# Side-chain swaps in a nanobody designed against a RhuM family protein

The target is a RhuM family protein from Eubacteriales, possibly a single domain of it.

Target sequence: MNEIVLFTDGEKNIEVQVSPDKETVWLTQKQMEELFDVKHVTISEHINNILSSGELDETSVGFSDKSSGGRKPKIYNLDMILSVGYRVNSKRGIAFRRWAKSH

Starting nanobody, numbered sequentially like the target: QVQLVESGGGLVQAGDSLRLSCAASGRTSSLLVLGWFRQAPGKERERVASILTRSGSTDYADSVKGRFTISRDNAKRTLYLQMNTLKPEDTAVYYCAAIDIRSNLYWGQGTQVTVSS

A model of the two together, with the target as the first chain:
């Protein structure tokens, strides 16, 4: 079961799932949209390109333990989060990278 | 692009075993992650087990570890869930799920499993 830890940059609060071994963190697409302040379609396009090109493999995507309020069980690990963050050049992505390094 | 059809559900007694099947059709060579979810009435859909298609690495929810086994048969394009030592709390609709290389998510229609005490 993943542990929930709060990421904040003073403006946004994101509930981040941390793996039991503390080796990675996981976010849903909705959480990445909120983190990077970009549209759903933009995130989807980047994820598709990252997977299709072989930049990241199946280990970067997974199923969450539970689906809260819907059918959105897809989660993405730190590698995917950072790869999307670089592509959208987000200040909040930089803050998230620093936070993730301390955890 | 991918269709998933579950089968094998039914009514069983506590302690029994049951094996679910999920037949996959369409562009199944592009699938990266396969899994089983379940949803009991009035509850959220929860992950039961998952398997990575390339490495074969598996993961299980704590509530089913040691009792359930996920496996697949690549030649038959079929995903299985072997459920042993079934409990009344395992009663749910079980869904097959898949994620492909384009990150598309696919669901089956579900199959009912009912475990009586």
């Amino acid at each position: 079961m993943n542990e929930i830890v709060l990421f904040t940059d003073g403006e946004k609060n994101i509930e981040v799932q941390v793996s039991p071994d503390k080796e990675t963190v996981w976010l849903t697409q909705k959480q990445m949209e909120e983190l990077f302040d970009v549209k759903h379609v933009t995130i989807s396009e980047h994820i598709n390109n990252i997977l299709s090109s072989g930049e990241l493999d199946e280990t970067s995507v997974g199923f969450s333990d539970k689906s809260s309020g819907g059918r959105k069980p897809k989660i993405y690990n730190l590698d995917m989060i950072l790869s999307v963050g670089y592509r959208v050049n987000s200040k909040r992505g930089i803050a998230f990278r620093r936070w993730a390094k301390s955890h | 692009q991918v269709q998933l059809v579950e089968s094998g559900g039914g009514l069983v007694q506590a302690g029994d075993s049951l094996r679910l099947s999920c037949a996959a059709s369409g562009r199944t060579s592009s699938l990266l992650v396969l899994g089983w979810f379940r949803q009991a009435p009035g509850k959220e859909r929860e992950r039961v087990a998952s398997i990575l298609t390339r490495s074969g690495s598996t993961d299980y929810a704590d509530s089913v570890k040691g009792r359930f086994t996920i496996s697949r048969d690549n030649a038959k394009r079929t995903l299985y869930l072997q459920m042993n030592t079934l409990k009344p709390e395992d009663t749910a609709v079980y869904y097959c799920a898949a994620i492909d290389i384009r990150s598309n998510l696919y669901w089956g229609q579900g199959t009912q499993v009912t475990v009586s005490s």

All structures and binding effects here are model predictions, and experiments might show something different.

## The binder's loops against the target's helices and strands

The first mutant, L52K with R102Y, ranks level with the starting nanobody, which remains the parent sequence. In CDR2, Leu52 only rests against target Glu58, whereas lysine also hydrogen-bonds to the backbone of target Glu58 and Val61. In CDR3, Tyr102 keeps the arginine's contact with target Asn48 and extends to target Ser52. These added contacts bring no net gain.

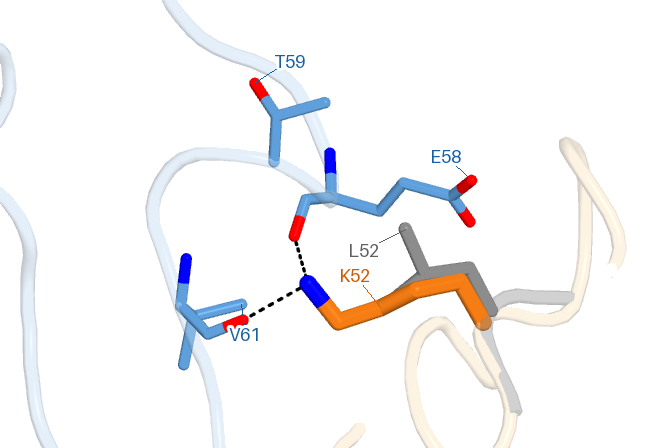
L52K beside target Glu58, Thr59 and Val61, with the old side chain gray, the new one orange and the target blue. In every panel, a dashed line is a polar contact in that particular model; the description keeps to bonds found in a majority of the models.

V33K with L105D is predicted to be severely harmful, and the model can no longer place the binder reliably. In the parent sequence, Val33 of CDR1 lies against target Phe63, and Leu105 of CDR3 against target Pro73 and Lys74. Both swaps put a charge where a nonpolar group sat, probably a costly thing to bury.

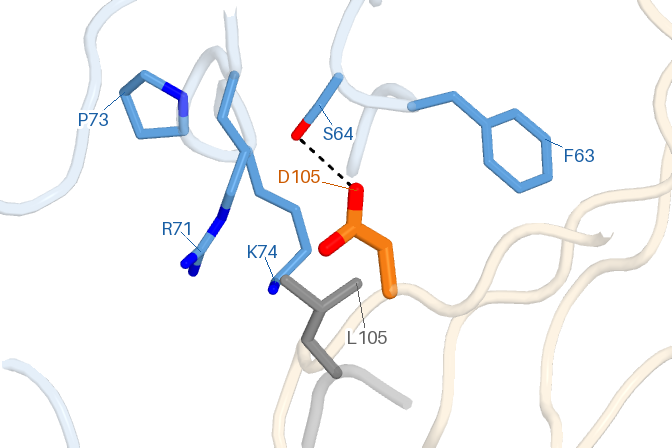
L105D with target Phe63, Pro73 and Lys74.

The CDR3 pair A97Y and I101K also ranks far lower, with no dependable binding mode. Ala97 presents just a methyl group to target Phe63, so tyrosine may not fit. Lysine meanwhile replaces an isoleucine that leans on target Leu51 and Ser52, and either swap could be responsible.

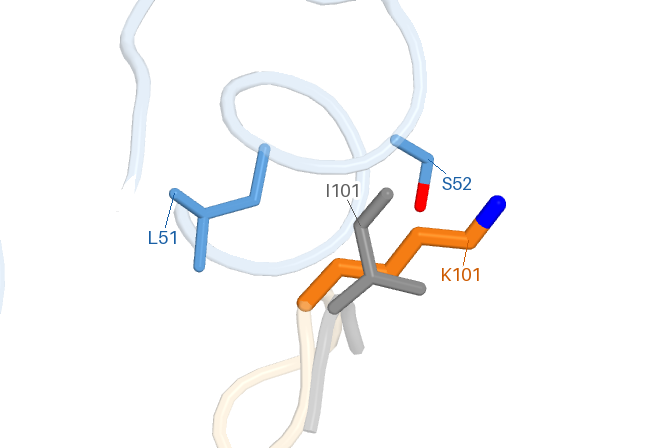
I101K near target Leu51 and Ser52, overlaid on the earlier design's pose.

Combining L52K with I101K is predicted to be helpful, and this mutant becomes the parent sequence. Lys52 again bonds to the backbone of target Glu58 and Val61, and the binder's Thr53 gains hydrogen bonds to Glu58. Lys101 only grazes target Leu51 and Ser52, while the framework gives up some contacts with the target loop from Asp65 to Ser68. Neither swap can be credited alone, but tolerance of Lys101 here points to Tyr97 as the previous mutant's problem.

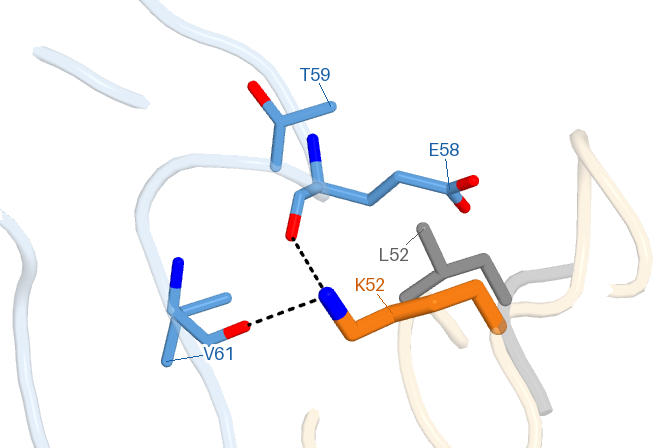
L52K with target Glu58, Thr59 and Val61.

L34F with A97L falls far below the new parent sequence and yields no credible complex. Leu34 of CDR1 is at the margin of target Phe63, and Ala97 sits directly against it. Enlarging both plausibly crowds the ring.

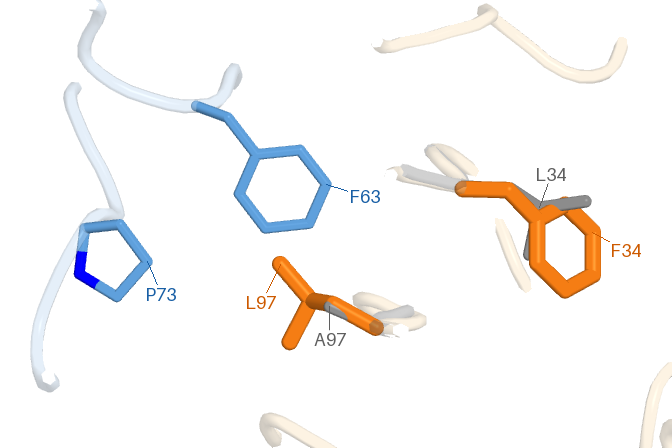
A97L and L34F near target Phe63 and Pro73, overlaid on the earlier design's pose.

L34M with R102Y is predicted to be harmless but no better, and is not kept. Flexible methionine preserves the leucine's faint contact with target Phe63. Tyr102 lies against target Ser52 where arginine met target Asn48, and the binder's Thr53 loses a hydrogen bond to target Glu58.

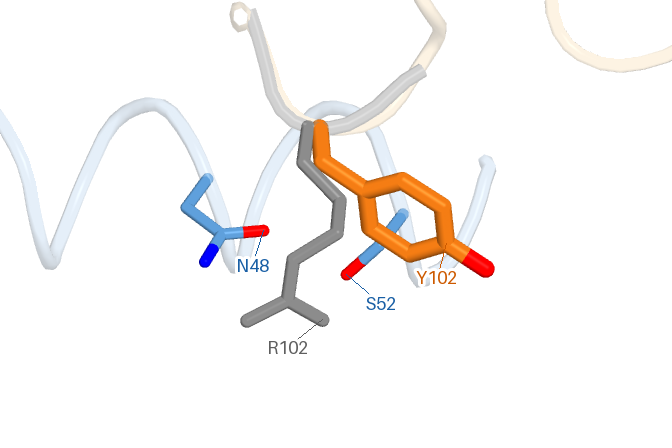
R102Y beside target Asn48 and Ser52.

Two CDR3 swaps, I99V and R102S, together rank lower. Ile99 spans target Val61, Phe63 and Lys74, but valine, a carbon shorter, no longer reaches Val61. Ser102 hydrogen-bonds to target Asn48, which apparently does not compensate for the thinner packing.

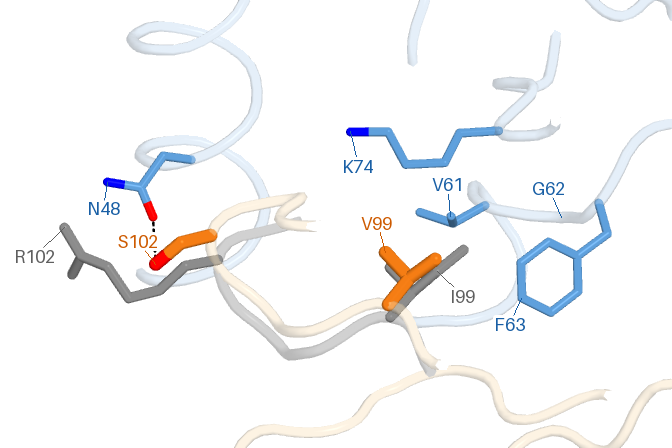
I99V and R102S with target Asn48, Val61, Phe63 and Lys74.

## The strand at target Phe63 and its surroundings

V33F with A97G is predicted to do serious harm, leaving the binder's position unresolved. In the parent sequence, Val33 touches both target Val61 and Phe63. Phenylalanine adds bulk there while glycine removes the methyl group of Ala97, and the enlargement on one side evidently does not make up for the trimming on the other.

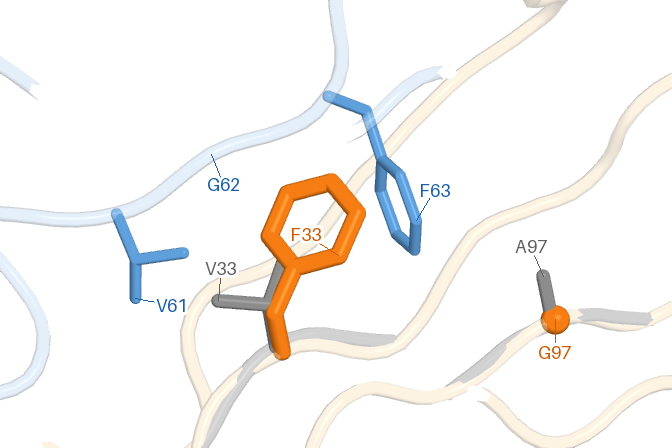
V33F and A97G near target Val61, Gly62 and Phe63, overlaid on the earlier design's pose.

Though chemically milder, V33L with S50I likewise ranks much lower and cannot be docked with confidence. Ser50 of CDR2 only skims target Phe63, and isoleucine and leucine each need more room than the residue they replace. Extra hydrophobic surface seems of little use if the shape does not match.

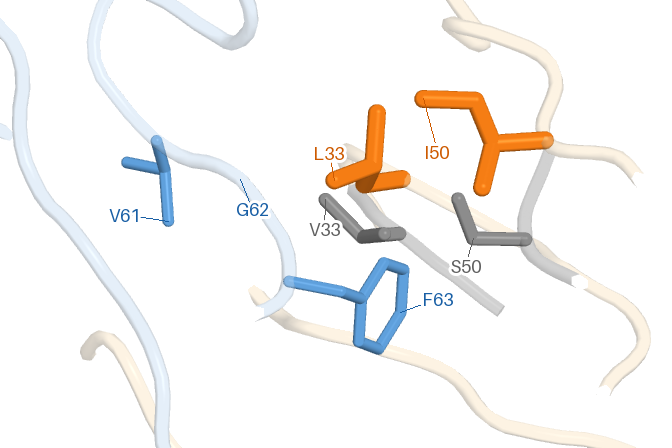
V33L and S50I with target Val61, Gly62 and Phe63.

A steep drop follows V33D with G35L, again without a reliable placement. Aspartate sets a charge against nonpolar target Val61 and Phe63. Gly35 of CDR1 lies at the edge of Phe63, where leucine may fill space that the ring needs.

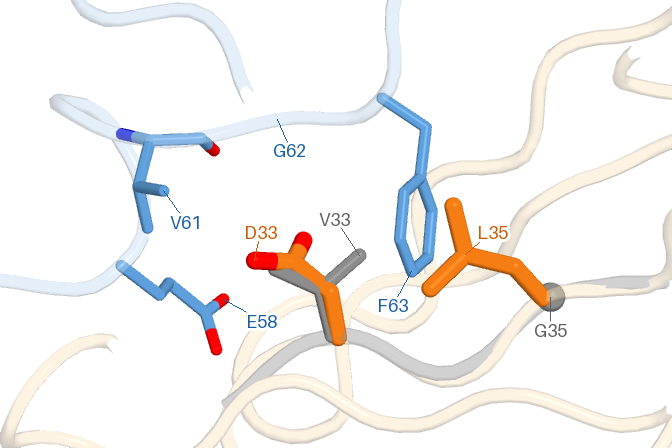
V33D and G35L near target Val61, Gly62 and Phe63, overlaid on the earlier design's pose.

T53K with the reversion K101I is predicted to be harmful. Thr53 of CDR2 hydrogen-bonds to target Glu58 through both backbone and side chain, whereas Lys53, despite its complementary charge, finds no lasting partner. Ile101 restores packing against target Leu51 and Ser52, but the binder's Val33 and Leu105 lose contact with target Val61 and Phe63, respectively.

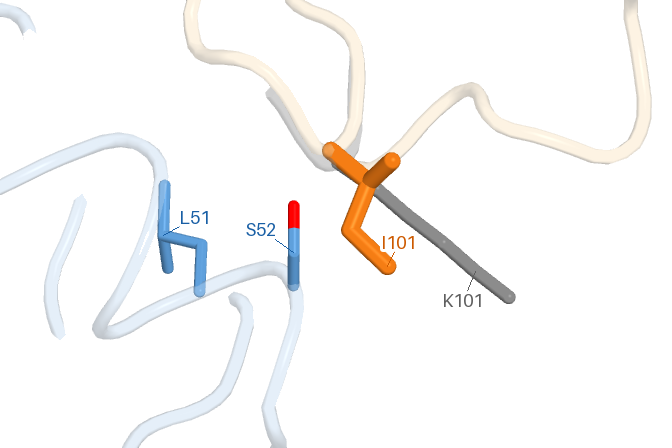
K101I beside target Leu51 and Ser52.

L32Y with I99V ranks far lower, and no convincing complex forms in the model. Leu32 of CDR1 rests on target Glu58, where a rigid aromatic ring may be hard to accommodate. Val99 was compatible with a defined complex earlier, so Tyr32 probably adds to the damage.

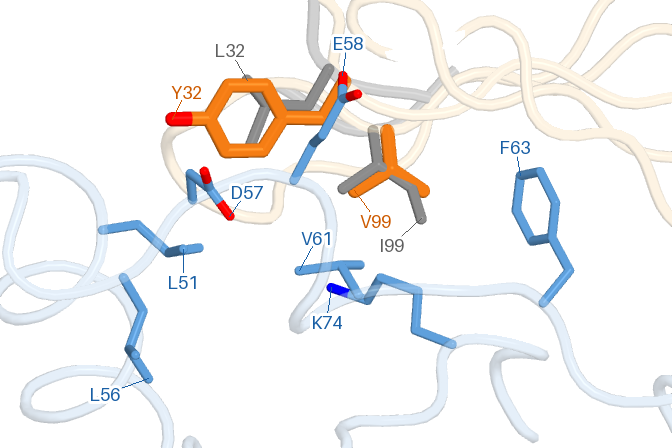
I99V and L32Y with target Leu51, Glu58, Val61, Phe63 and Lys74.

The mutant carrying S30T and K101I ranks below the parent sequence. Neither serine nor threonine at CDR1 position 30 engages the target consistently, which makes the reversion the likelier cause. Ile101 touches target Leu51, while framework Arg47 trades its bond to the backbone of target Phe63 for bonds to target Asp65. Both reversions suggest that lysine suits position 101 better, although its sparse contacts do not explain why.

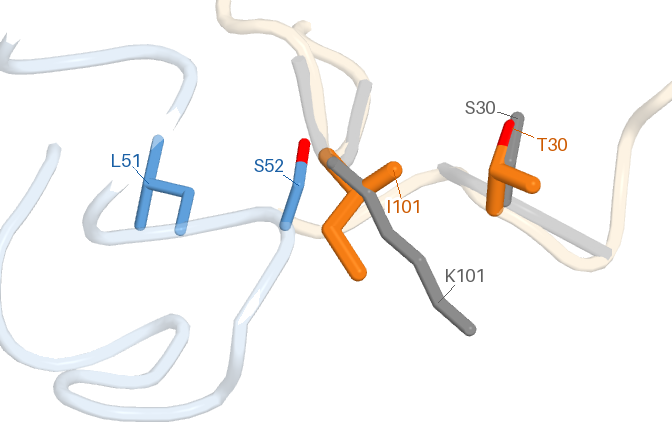
K101I and S30T with target Leu51 and Ser52.

V33G with I99Y is predicted to be very harmful, and the binding mode becomes uncertain. The binder's Val33 and Ile99 both cover target Val61 and Phe63. Removing one side chain and enlarging the other probably dismantles that shared surface.

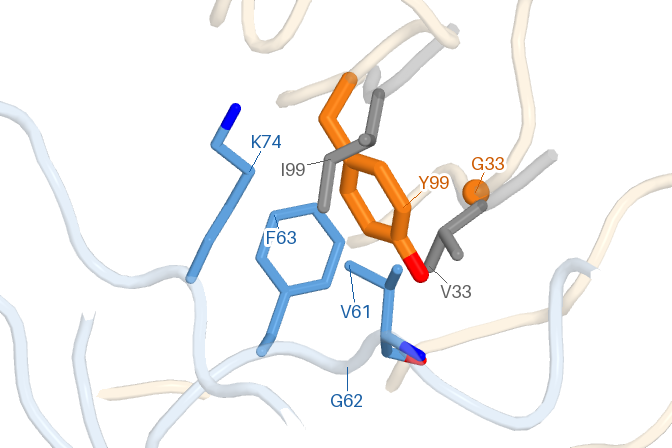
I99Y and V33G with target Val61, Phe63 and Lys74.

G35L with I99L also ranks far lower and lacks a trustworthy placement. Leu99 retains the size of isoleucine but branches differently, which could alter its fit against target Val61, Phe63 and Lys74. Leu35 has now appeared in two large losses, so crowding beside Phe63 is an equally reasonable reading.

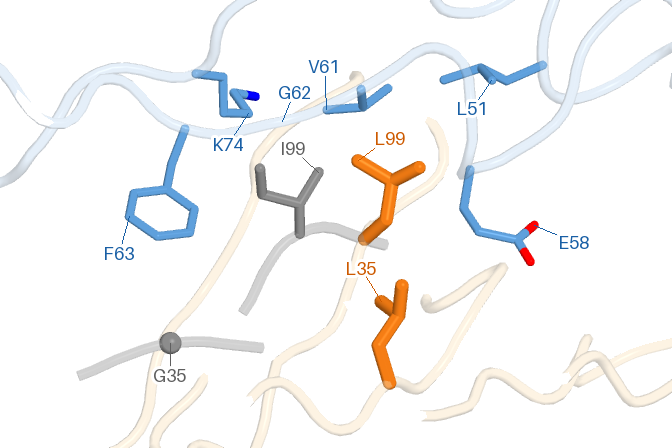
I99L and G35L with target Val61, Phe63 and Lys74.

## The flanks at target Glu58 and Tyr76

S55Q with S103N ranks higher and takes over as the parent sequence. In CDR3, Ser103 bonds to target Lys74 through its backbone and to target Tyr76 through its hydroxyl. Asparagine keeps both links, adds a side-chain hydrogen bond to Lys74, and nestles against target Ile47 and Tyr76. In CDR2, Gln55 retains the backbone bond to target Glu58 but loses the serine's side-chain bond. The contacts point toward Asn103, though the swaps are not tested separately.

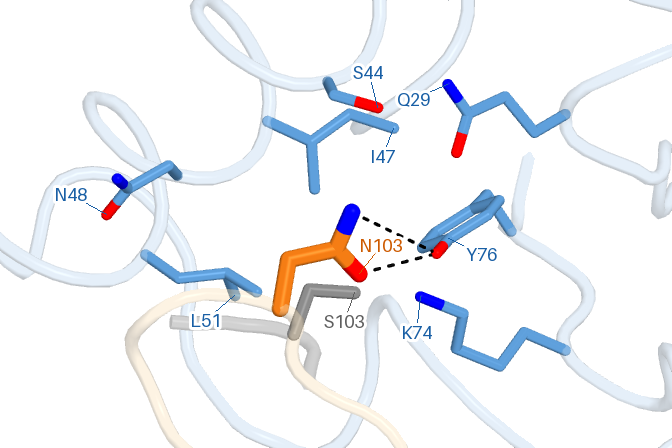
S103N among target Ile47, Asn48, Lys74 and Tyr76.

L32K with R54N is predicted to be strongly harmful, with no well-defined complex. Leu32 now touches target Leu51 as well as Glu58, a partly nonpolar setting that may disfavor lysine. Arg54 of CDR2 lies along Glu58 and bonds to it through the backbone, and asparagine offers less length and no positive charge.

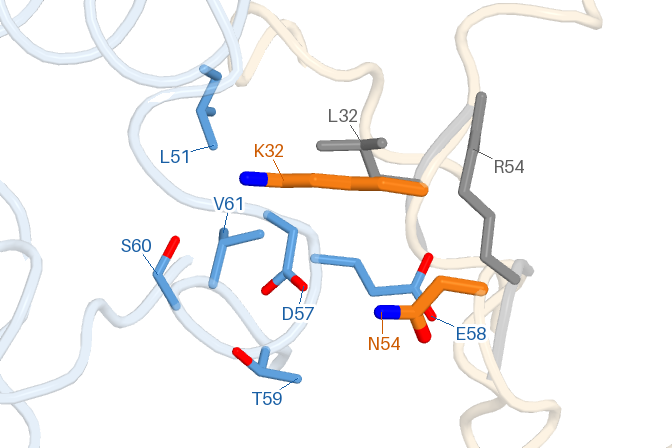
L32K and R54N near target Leu51, Asp57 and Glu58, overlaid on the earlier design's pose.

G56S with N103V ranks lower. Val103 preserves the packing against target Ile47 and Tyr76 and the backbone bond to target Lys74, but its side chain cannot form hydrogen bonds. That suggests the asparagine's polar group matters. Ser56 in CDR2 may contribute too, since it loses the glycine's slight contact with target Glu58.

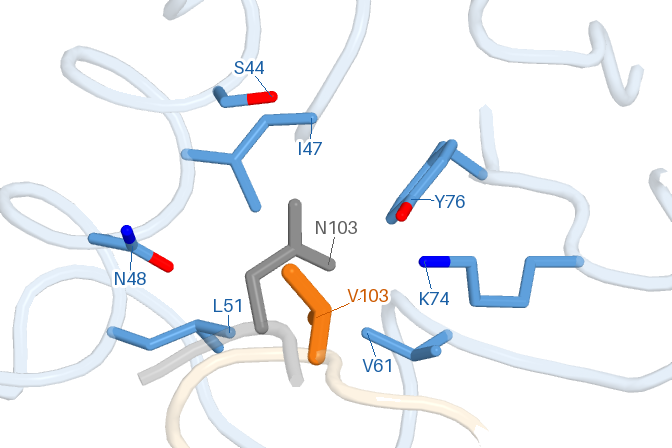
N103V among target Ile47, Lys74 and Tyr76.

R54H with R102Y is predicted to be helpful, and both swaps are retained. His54 keeps the arginine's packing and backbone bond with target Glu58 and adds a side-chain hydrogen bond. Tyr102 covers target Ser52 as well as Asn48, although the binder's Asn103 loses its packing against target Tyr76. Because Tyr102 appeared twice in mutants that ranked level, His54 is the more likely source of the gain, but it is never isolated.

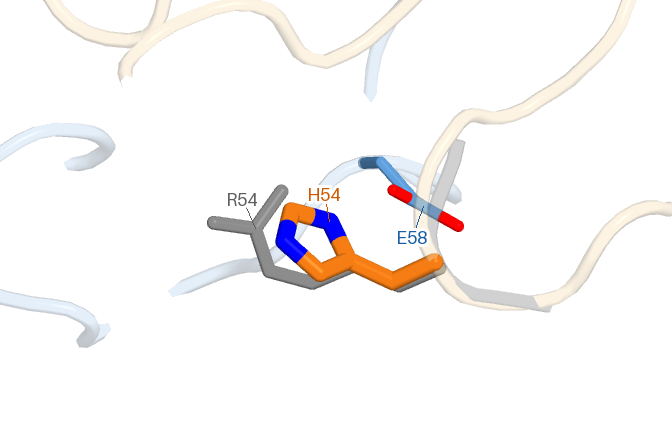
R54H beside target Glu58.

## The interface as a whole

This last mutant is the best overall, carrying L52K, R54H, S55Q, I101K, R102Y and S103N. It ranks far above the starting nanobody, and its predicted interface is moderately confident.

Final sequence: QVQLVESGGGLVQAGDSLRLSCAASGRTSSLLVLGWFRQAPGKERERVASIKTHQGSTDYADSVKGRFTISRDNAKRTLYLQMNTLKPEDTAVYYCAAIDKYNNLYWGQGTQVTVSS

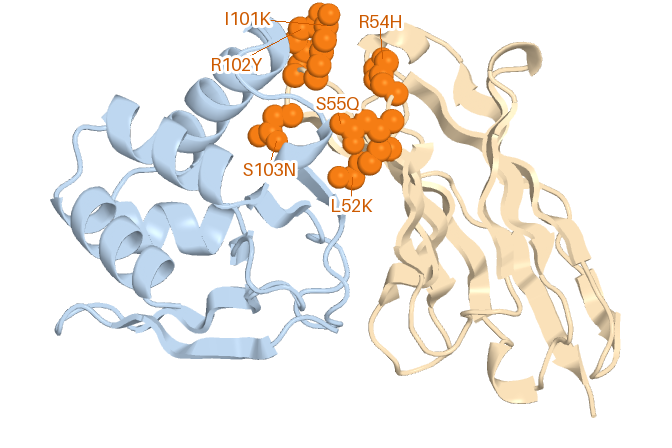
The final complex, with the target pale blue, the binder pale orange and side chains that differ from the start as orange spheres.

The predictions favor a closely fitted nonpolar center around target Phe63 and Val61, formed by the binder's Val33, Ala97 and Ile99. Framework Phe37 and CDR3 Leu105 extend it toward target Pro73, and Leu32 covers target Leu51. Every mutant altering position 32, 33, 35, 97 or 99 ranks lower, usually by a wide margin, although each carries a second swap. Added bulk, buried charge and trimmed side chains all appear best avoided here.

On the flanks, the predictions favor well-placed polar groups. Target Glu58 and the nearby backbone accept hydrogen bonds from Lys52, Thr53, His54 and the backbone of Gln55, and positive charge alone does not seem sufficient. Beside target Lys74 and Tyr76, position 103 appears to need a side chain that both packs and hydrogen-bonds, as asparagine does. Along the target helix at Asn48 and Ser52, the predictions prefer lysine to isoleucine at position 101 and accept either arginine or tyrosine at 102.